# Nanobody design against coenzyme PQQ synthesis protein D

Target, coenzyme PQQ synthesis protein D from Clostridia: MSRVKIKDRNYLEQIPVKNPEFPWKENEQGIVTVDMVHKGLFDKLAQKLWITPKVSHIKLDRFGSFVWKQIDGSRSLIEIGILVKEEFGDKAEPLYERLAKYFDMLKNNRFVSYRKQ

Starting nanobody, numbered sequentially along the chain: EVQLQESGGGLVQAGGSLRLSCAASGRTSIIYIMGWFRQAPGKEREFVAEIIWSNGNTYYADSVKGRFTISRDNAKNTVYLQMNSLKPEDTAVYYCAAKPLLGFDYSYWGQGTQVTVSS

The two are predicted to dock like this:
């Protein structure tokens, strides 16, 4: 289980912004699918050889779909957590530990960035 | 779609060792984390170990730390759980699980393999 070090007292006050290079859509049940272009070695070869790059269509789970939709460039992680608690109740617990892990993954894989403070 | 298949379970004496394997197939390019969970009769499923696919970082439940090792073979899309110094308390059905990239929770699960540790 990944552990988030809370050395920065303002970590949860950060405001995430979606990376516009990852298109996404929502189905009728509110489940989000994010399109990811594979950019590593394949991307380099595709440019050289005029080959269409692979696109992965990644379907998010219920919690991930809800969280993704709350990322609007204005809400902090704290504010997103309040909305998650309202939507899922006790099923969200331990709320901020899970949320911090999720945003760590999003940030590290460049799905989001944080606004300047 | 990701499919997970466990193998390597069985009966072993206390103090012994087993190695579990989990082969992933299907859309394996979307896997972010692979993990092992276990469920003893009458108990809730509990976390055992996980490995982050891209960097190899591992995490363990306290109850198995120092005795169990998770590892991966990226070429075979397979993770392993080496279980040493087995105790009767380790008796459970062991499940392989995968968390996809962008996943909040583990969403792909194997069928489970029984591990029985006799005293």
């Amino acid at each position: 289980m990944s552990r988030v070090k809370i050395k920065d007292r303002n970590y949860l006050e950060q405001i995430p912004v979606k990376n516009p290079e990852f298109p996404w859509k929502e189905n009728e049940q509110g489940i989000v699918t994010v399109d990811m272009v594979h950019k590593g070695l394949f991307d380099k070869l595709a440019q050289k050889l005029w080959i269409t790059p692979k696109v992965s269509h990644i379907k998010l789970d219920r919690f991930g779909s809800f969280v993704w939709k709350q990322i609007d460039g204005s809400r902090s992680l704290i504010e997103i957590g309040i909305l998650v608690k309202e939507e899922f109740g006790d099923k969200a617990e331990p709320l901020y530990e899970r949320l911090a892990k999720y945003f760590d993954m999003l940030k590290n894989n460049r799905f989001v960035s944080y606004r300047k403070q | 779609e990701v499919q997970l298949q466990e193998s390597g379970g069985g009966l072993v004496q206390a103090g012994g060792s087993l190695r579990l394997s989990c082969a992933a197939s299907g859309r394996t390019s979307i896997i972010y984390i692979m993990g092992w969970f276990r469920q003893a009769p009458g108990k809730e499923r509990e976390f055992v170990a996980e490995i982050i696919w891209s960097n190899g970082n591992t995490y363990y439940a306290d109850s198995v730390k120092g005795r169990f090792t998770i590892s991966r073979d990226n070429a075979k899309n397979t993770v392993y759980l080496q279980m040493n110094s087995l105790k009767p308390e380790d008796t459970a059905v062991y499940y392989c699980a995968a968390k996809p990239l962008l996943g909040f929770d583990y969403s792909y699960w194997g069928q489970g393999t029984q591990v029985t540790v006799s005293s």

All structures and changes in binding here are computed, and none is confirmed by measurement.

## CDR3 and the target's helices

In round 1, the binder mutations S29→H and F104→L render it far less sticky toward the target in the prediction. S29 in CDR1 only grazes target H38, whereas F104 in CDR3 packs against target F63, G64, R98 and Y102 and hydrogen-bonds through its backbone to D61. The variant has no reliable pose. Leucine may be too small to replace the ring.

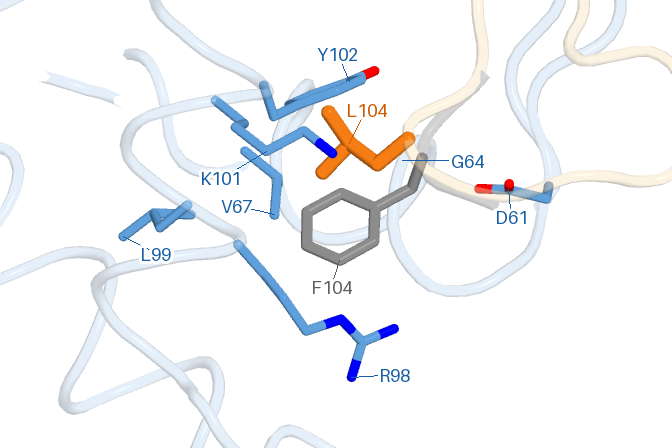
F104→L laid onto the earlier pose near target D61, R98 and Y102, with the old side chain gray, the new one orange and target residues blue. Only one of the repeated predictions is pictured each time, with dashes for its possible hydrogen bonds; some don't hold up in repeat predictions, and the text doesn't count them.

In round 2, our model estimates that Y32→F with F104→L greatly diminishes binding, again with no dependable pose. Y32 in CDR1, which rests on target M105, loses only its hydroxyl. F104→L is common to both rounds and so is the likelier cause, though it is never tested alone.

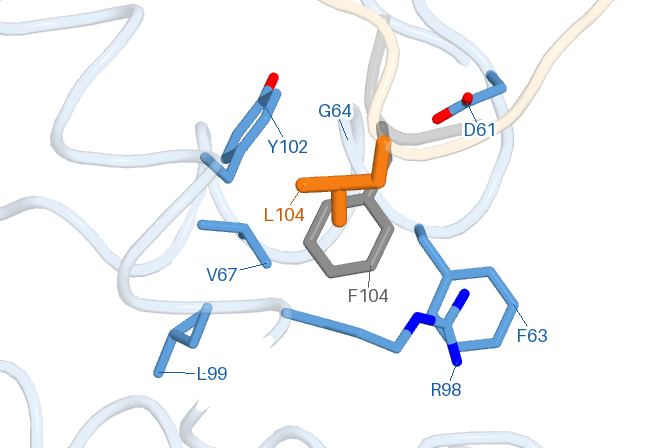
F104→L laid onto the earlier pose beside target F63, R98 and Y102.

When E50→L and L102→A are introduced in round 3, the predicted complex is much weaker and its arrangement uncertain. E50 in CDR2 only brushes target K101. L102 in CDR3 sits against target V34, I58, L60 and F111, with a backbone hydrogen bond to target Y102. Alanine would probably leave that hydrophobic pocket largely empty.

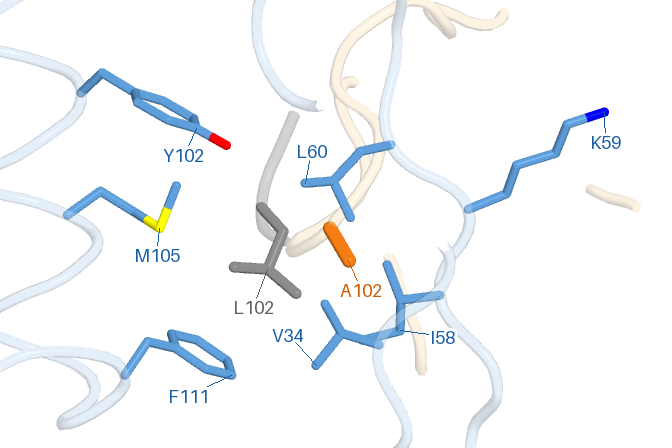
L102→A laid onto the earlier pose among target V34, I58, L60 and F111.

In round 4, G103→N and F104→W make the modelled binder far stickier. Glycine at this CDR3 position hardly meets the target, but asparagine hydrogen-bonds to the backbone of target K59 and D61 and packs against L60 and D61. Tryptophan keeps the backbone bond to D61 and the packing on target F63, R98 and Y102, and reaches V67 and L99 in place of G64. Polar anchoring and fuller burial may both contribute. Both mutations carry forward into the best design so far.

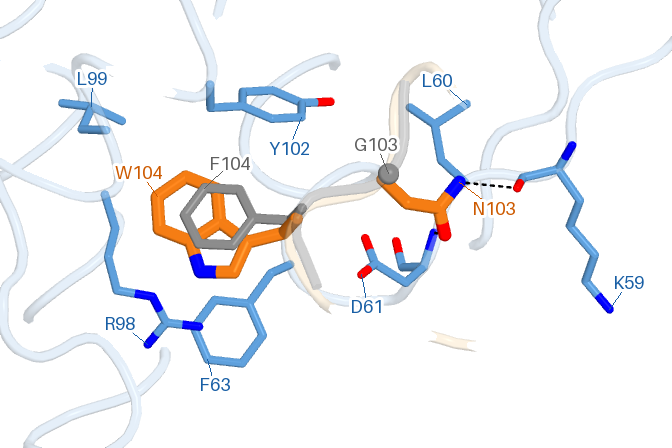
G103→N and F104→W with target K59, L60, D61, F63, R98, L99 and Y102.

## Binder position 102 and CDR1

Round 5 combines R27→G, Y32→L and L102→W, which the model expects to reduce binding sharply. No trustworthy pose emerges. Glycine cannot make the hydrogen bond from R27 in CDR1 to the backbone of target H57, leucine removes the ring lying on target M105, and tryptophan may crowd the pocket around binder position 102.

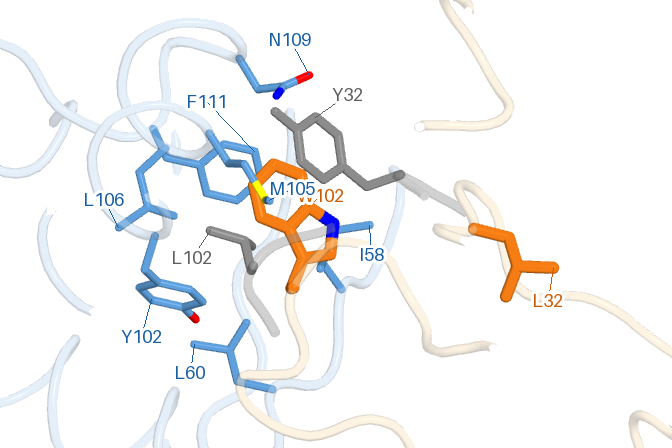
L102→W and Y32→L near target I58, L60, M105 and F111.

With T28→L, L102→Q and N103→F in round 6, the computed complex is far weaker and has no settled geometry. T28 in CDR1 has no stable contact to lose, so the CDR3 changes are more suspect. Glutamine brings a polar amide to a greasy pocket, and phenylalanine cannot reproduce the asparagine's hydrogen bonds to target K59 and D61.

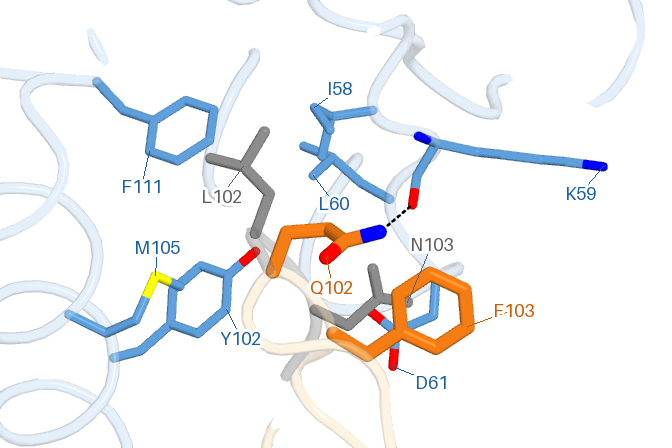
L102→Q and N103→F near target I58, K59, L60 and D61.

In round 7, L102→M and S107→P leave the binder less sticky in the prediction. Methionine keeps leucine's contacts and extends to target W68, M105 and L106, while proline drops the faint touch of CDR3's S107 on target D61. Binder Y32 gains a hydrogen bond to target N109, but R27 loses its bond to target H57, and binder L101 and N103 slip off target M36 and L60 respectively. Gains inside the pocket may be outweighed by losses around it.

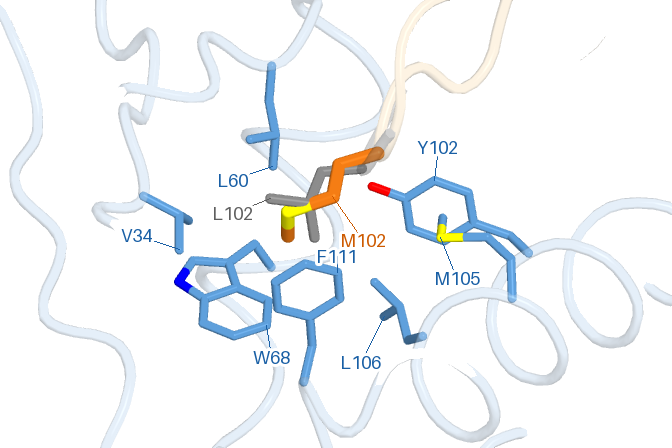
L102→M among target V34, L60, W68, M105, L106 and F111.

The model estimates that round 8's R27→M, Y32→F and S107→V diminish binding. None of the new side chains holds a steady contact, and the pose shifts. Binder I31, F47 and N55 pick up target I58, K101 and N109 respectively, but binder L101 leaves target M105, and N103 loses its hold on target K59 and L60. The new contacts apparently do not make up for those given up.

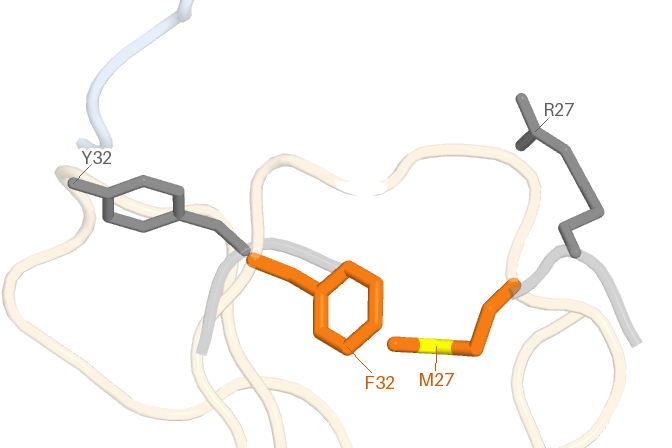
R27→M and Y32→F, with the old binder laid onto the new pose and no target residue close enough to draw.

When round 9 introduces T28→S and L102→V, the predicted complex is much weaker, with no convincing pose. T28 makes no lasting contact, which points to the valine. It is hydrophobic but shorter than leucine and branched nearer the backbone, so it may fall short of target V34 and F111.

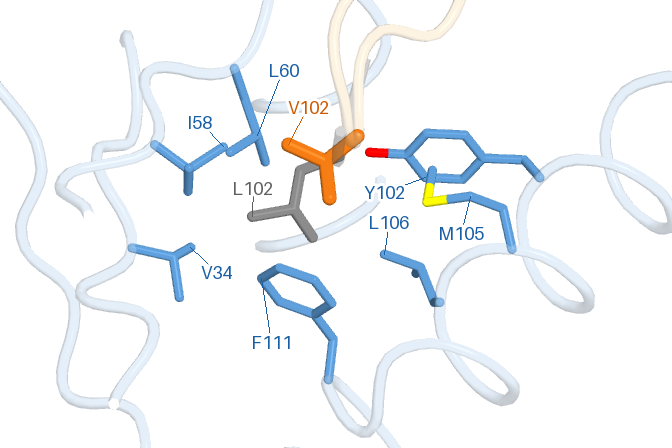
L102→V among target V34, I58, L60 and F111.

## Around target D61 and H57

In round 10, Y32→V, W104→L and D105→Y render the modelled binder far less sticky, and it cannot be placed reliably. The mutations remove the ring on target M105, the tryptophan between the helices, and the salt bridge from CDR3's D105 to target R98. D105 lies near the like charge of target D61, but any relief from removing it does not rescue this combination.

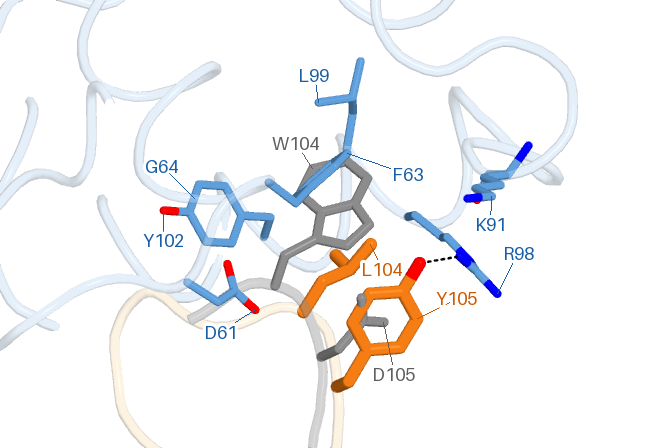
W104→L and D105→Y near target D61, F63, R98, L99 and Y102.

For round 11, the model finds that R27→H, S29→A and S107→A leave binding essentially unchanged. Histidine trades arginine's bond to the target H57 backbone for a hydrogen bond and packing with S56. A29 skims target H38 and S56, and A107 loses the slight contact with D61. One polar contact seems to substitute for another, and the mutations are not kept.

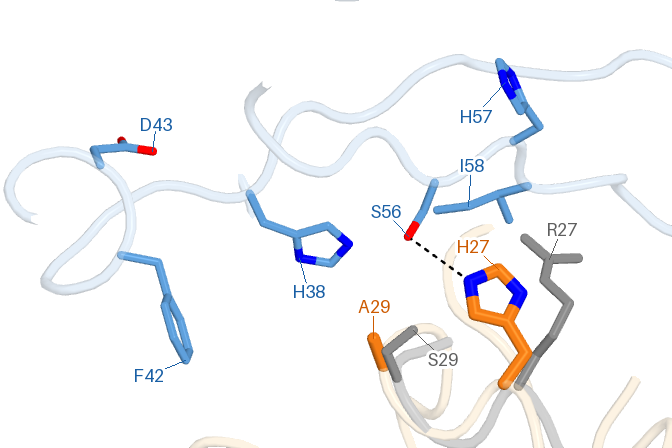
R27→H and S29→A near target H38, S56 and H57.

With S29→A and W104→F in round 12, the computed complex is weaker. Position 29 has no steady contact before or after. Phenylalanine keeps tryptophan's other contacts but does not reach target V67. Since N103 is still present, this suggests that the larger ring has value of its own.

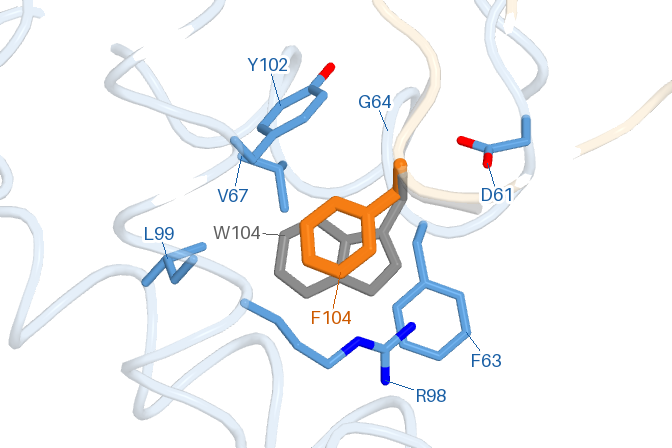
W104→F among target F63, V67, R98, L99 and Y102.

In round 13, K99→Q and S107→N make the binder stickier in the prediction. In CDR3, glutamine lightly touches target K101 and M105, and N107 packs against target D61, which serine only grazed. Binder K99 has no steady contact by this stage, but it lies near target K101 in the starting design, so removing its positive charge may ease repulsion. Both mutations join the best design so far.

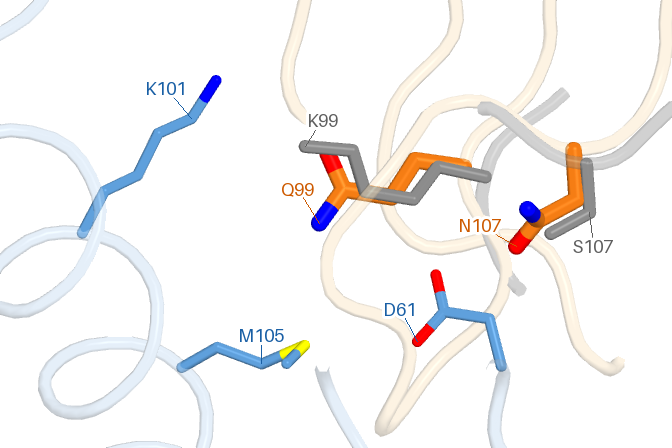
K99→Q and S107→N with target D61, K101 and M105.

The model estimates that R27→V and N107→Y, in round 14, lower binding. R27 now only brushes target S56 and H57, and valine retains just the touch on S56. Tyrosine skims target K59 and D61 without asparagine's packing, so a compact amide may fit this edge better.

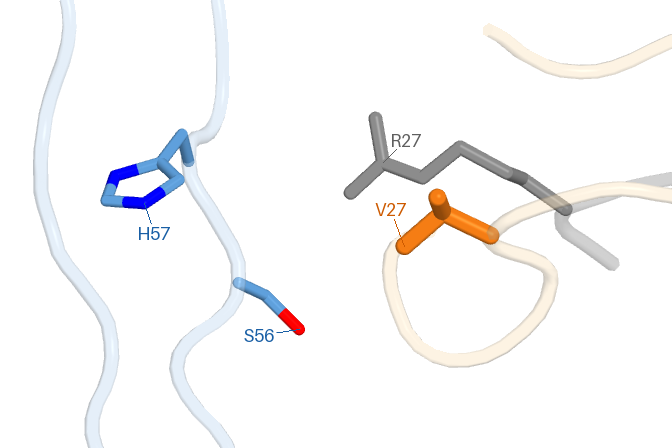
R27→V near target S56 and H57.

## The hydrophobic pocket and the K101–M105 face

When Y32→I, Y59→L and L102→F are introduced in round 15, the predicted complex is far weaker, with no credible pose. Y32 had packed on target M105, and Y59 in CDR2 on target R3. Both lose their rings while a bulky ring replaces the pocket leucine, and these effects cannot be separated.

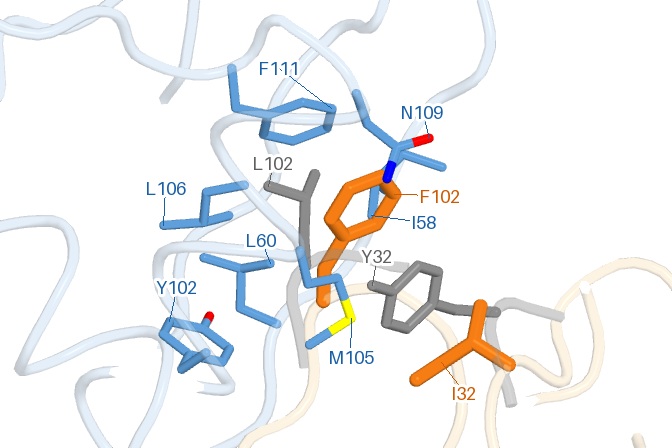
L102→F and Y32→I near target I58, L60, M105 and F111.

In round 16, R27→K, Y32→H and L102→F render the modelled binder much less sticky. K27 still grazes target H57, and H32 still packs on M105. Binder F102 keeps leucine's contacts and adds target W68 and L106. The contacts do not explain so large a loss, although the rigid ring could be a strained fit.

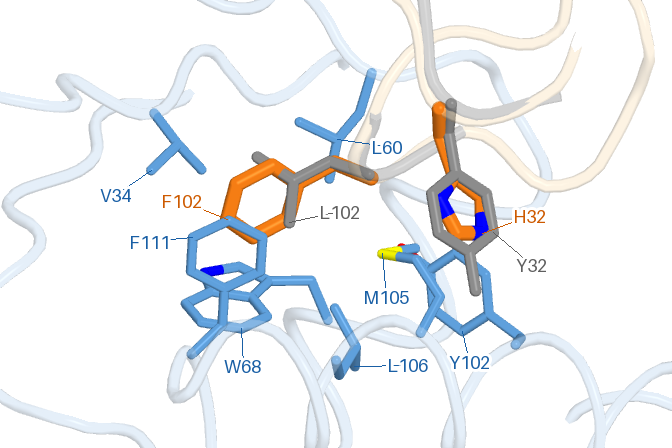
L102→F and Y32→H among target V34, L60, W68, M105, L106 and F111.

In round 17, the model expects S29→F and I33→Y to make little difference to binding. Position 29 stays without a stable partner. Y33 in CDR1 packs on target K101, which isoleucine hardly touched, but binder L101 loses target M36. The gain and loss may cancel, and the best design so far stands.

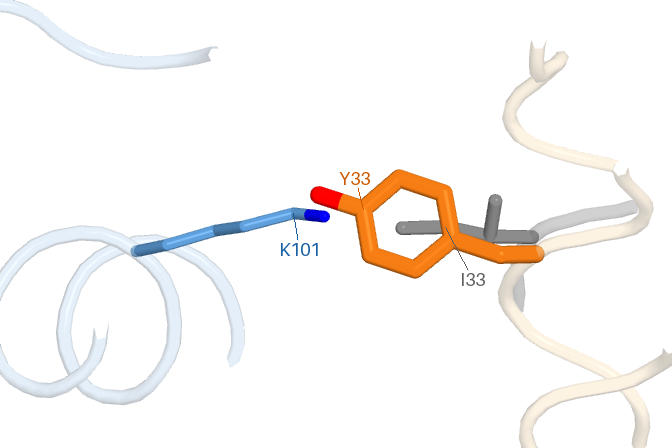
I33→Y beside target K101.

With L102→Y and Y106→R in round 18, the computed complex is much weaker and its pose unresolved. Y106 in CDR3 has no steady contact. The likelier trouble is tyrosine at binder position 102, which would push both a ring and a hydroxyl into the pocket lined by target V34, I58 and L60.

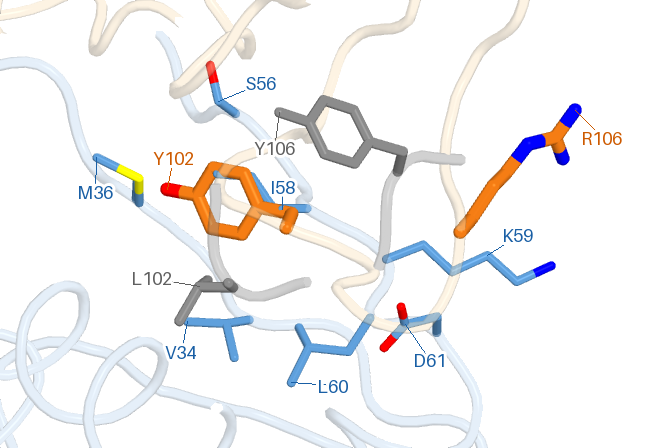
L102→Y and Y106→R laid onto the earlier pose near target V34, I58, L60 and D61.

In round 19, I33→Y, W53→R and P100→L make the binder stickier in the prediction. Y33 again packs on target K101, plausibly along the lysine's hydrocarbon stem. Position 53 in CDR2 has no steady contact either way, and L100 in CDR3 grazes target M105 as proline did. I33→Y brought no gain alongside S29→F, so the contacts do not fully explain the result. All three mutations are kept.

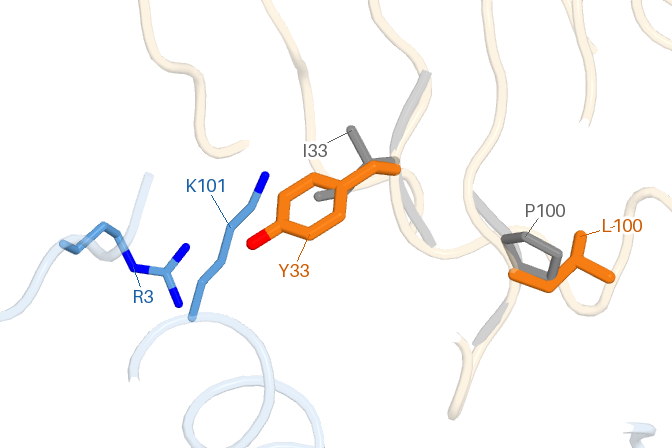
I33→Y and P100→L with target R3 and K101.

## The whole interface

The best design overall comes from round 19 and carries I33→Y, W53→R, K99→Q, P100→L, G103→N, F104→W and S107→N. It is predicted to bind far better than the start, with a confidently modelled interface.

Final sequence: EVQLQESGGGLVQAGGSLRLSCAASGRTSIIYYMGWFRQAPGKEREFVAEIIRSNGNTYYADSVKGRFTISRDNAKNTVYLQMNSLKPEDTAVYYCAAQLLLNWDYNYWGQGTQVTVSS

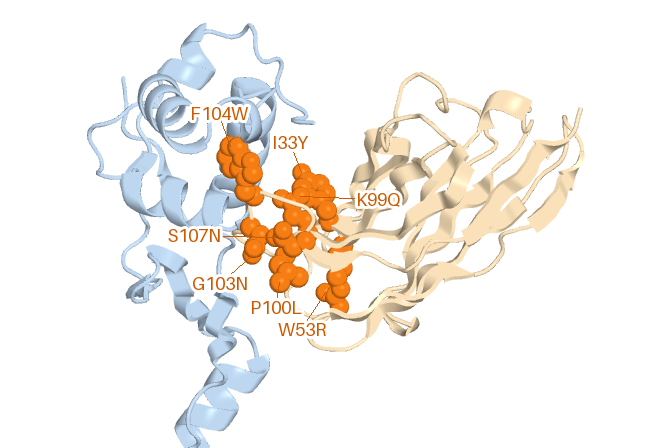
The final complex, with the target pale blue, the binder pale orange and side chains that differ from the start as orange spheres.

The predictions favor an interface carried by CDR3. Binder position 102 suits leucine, which fits among target V34, I58, L60, W68 and F111, with binder L101 covering target M36, I58 and N109 alongside. Position 104 suits a large aromatic, preferably tryptophan, against target F63, V67, R98, L99 and Y102. Around target D61, the favored side chains are small and polar: N103 bonds to the target backbone, N107 bonds to D61, and D105 forms a salt bridge with target R98.

At the rim, the favored design places binder Y32 on target M105, I30 on target I58 and R27 against the target H57 backbone. It meets target K101 with binder Y33 and an E50 salt bridge, and has a neutral residue at binder position 99.

The predictions argue against leucine at binder position 104 and against replacing L102, whether with smaller, polar, longer or aromatic side chains. Those substitutions always came with other mutations, so the warning rests on their consistent pattern of losses.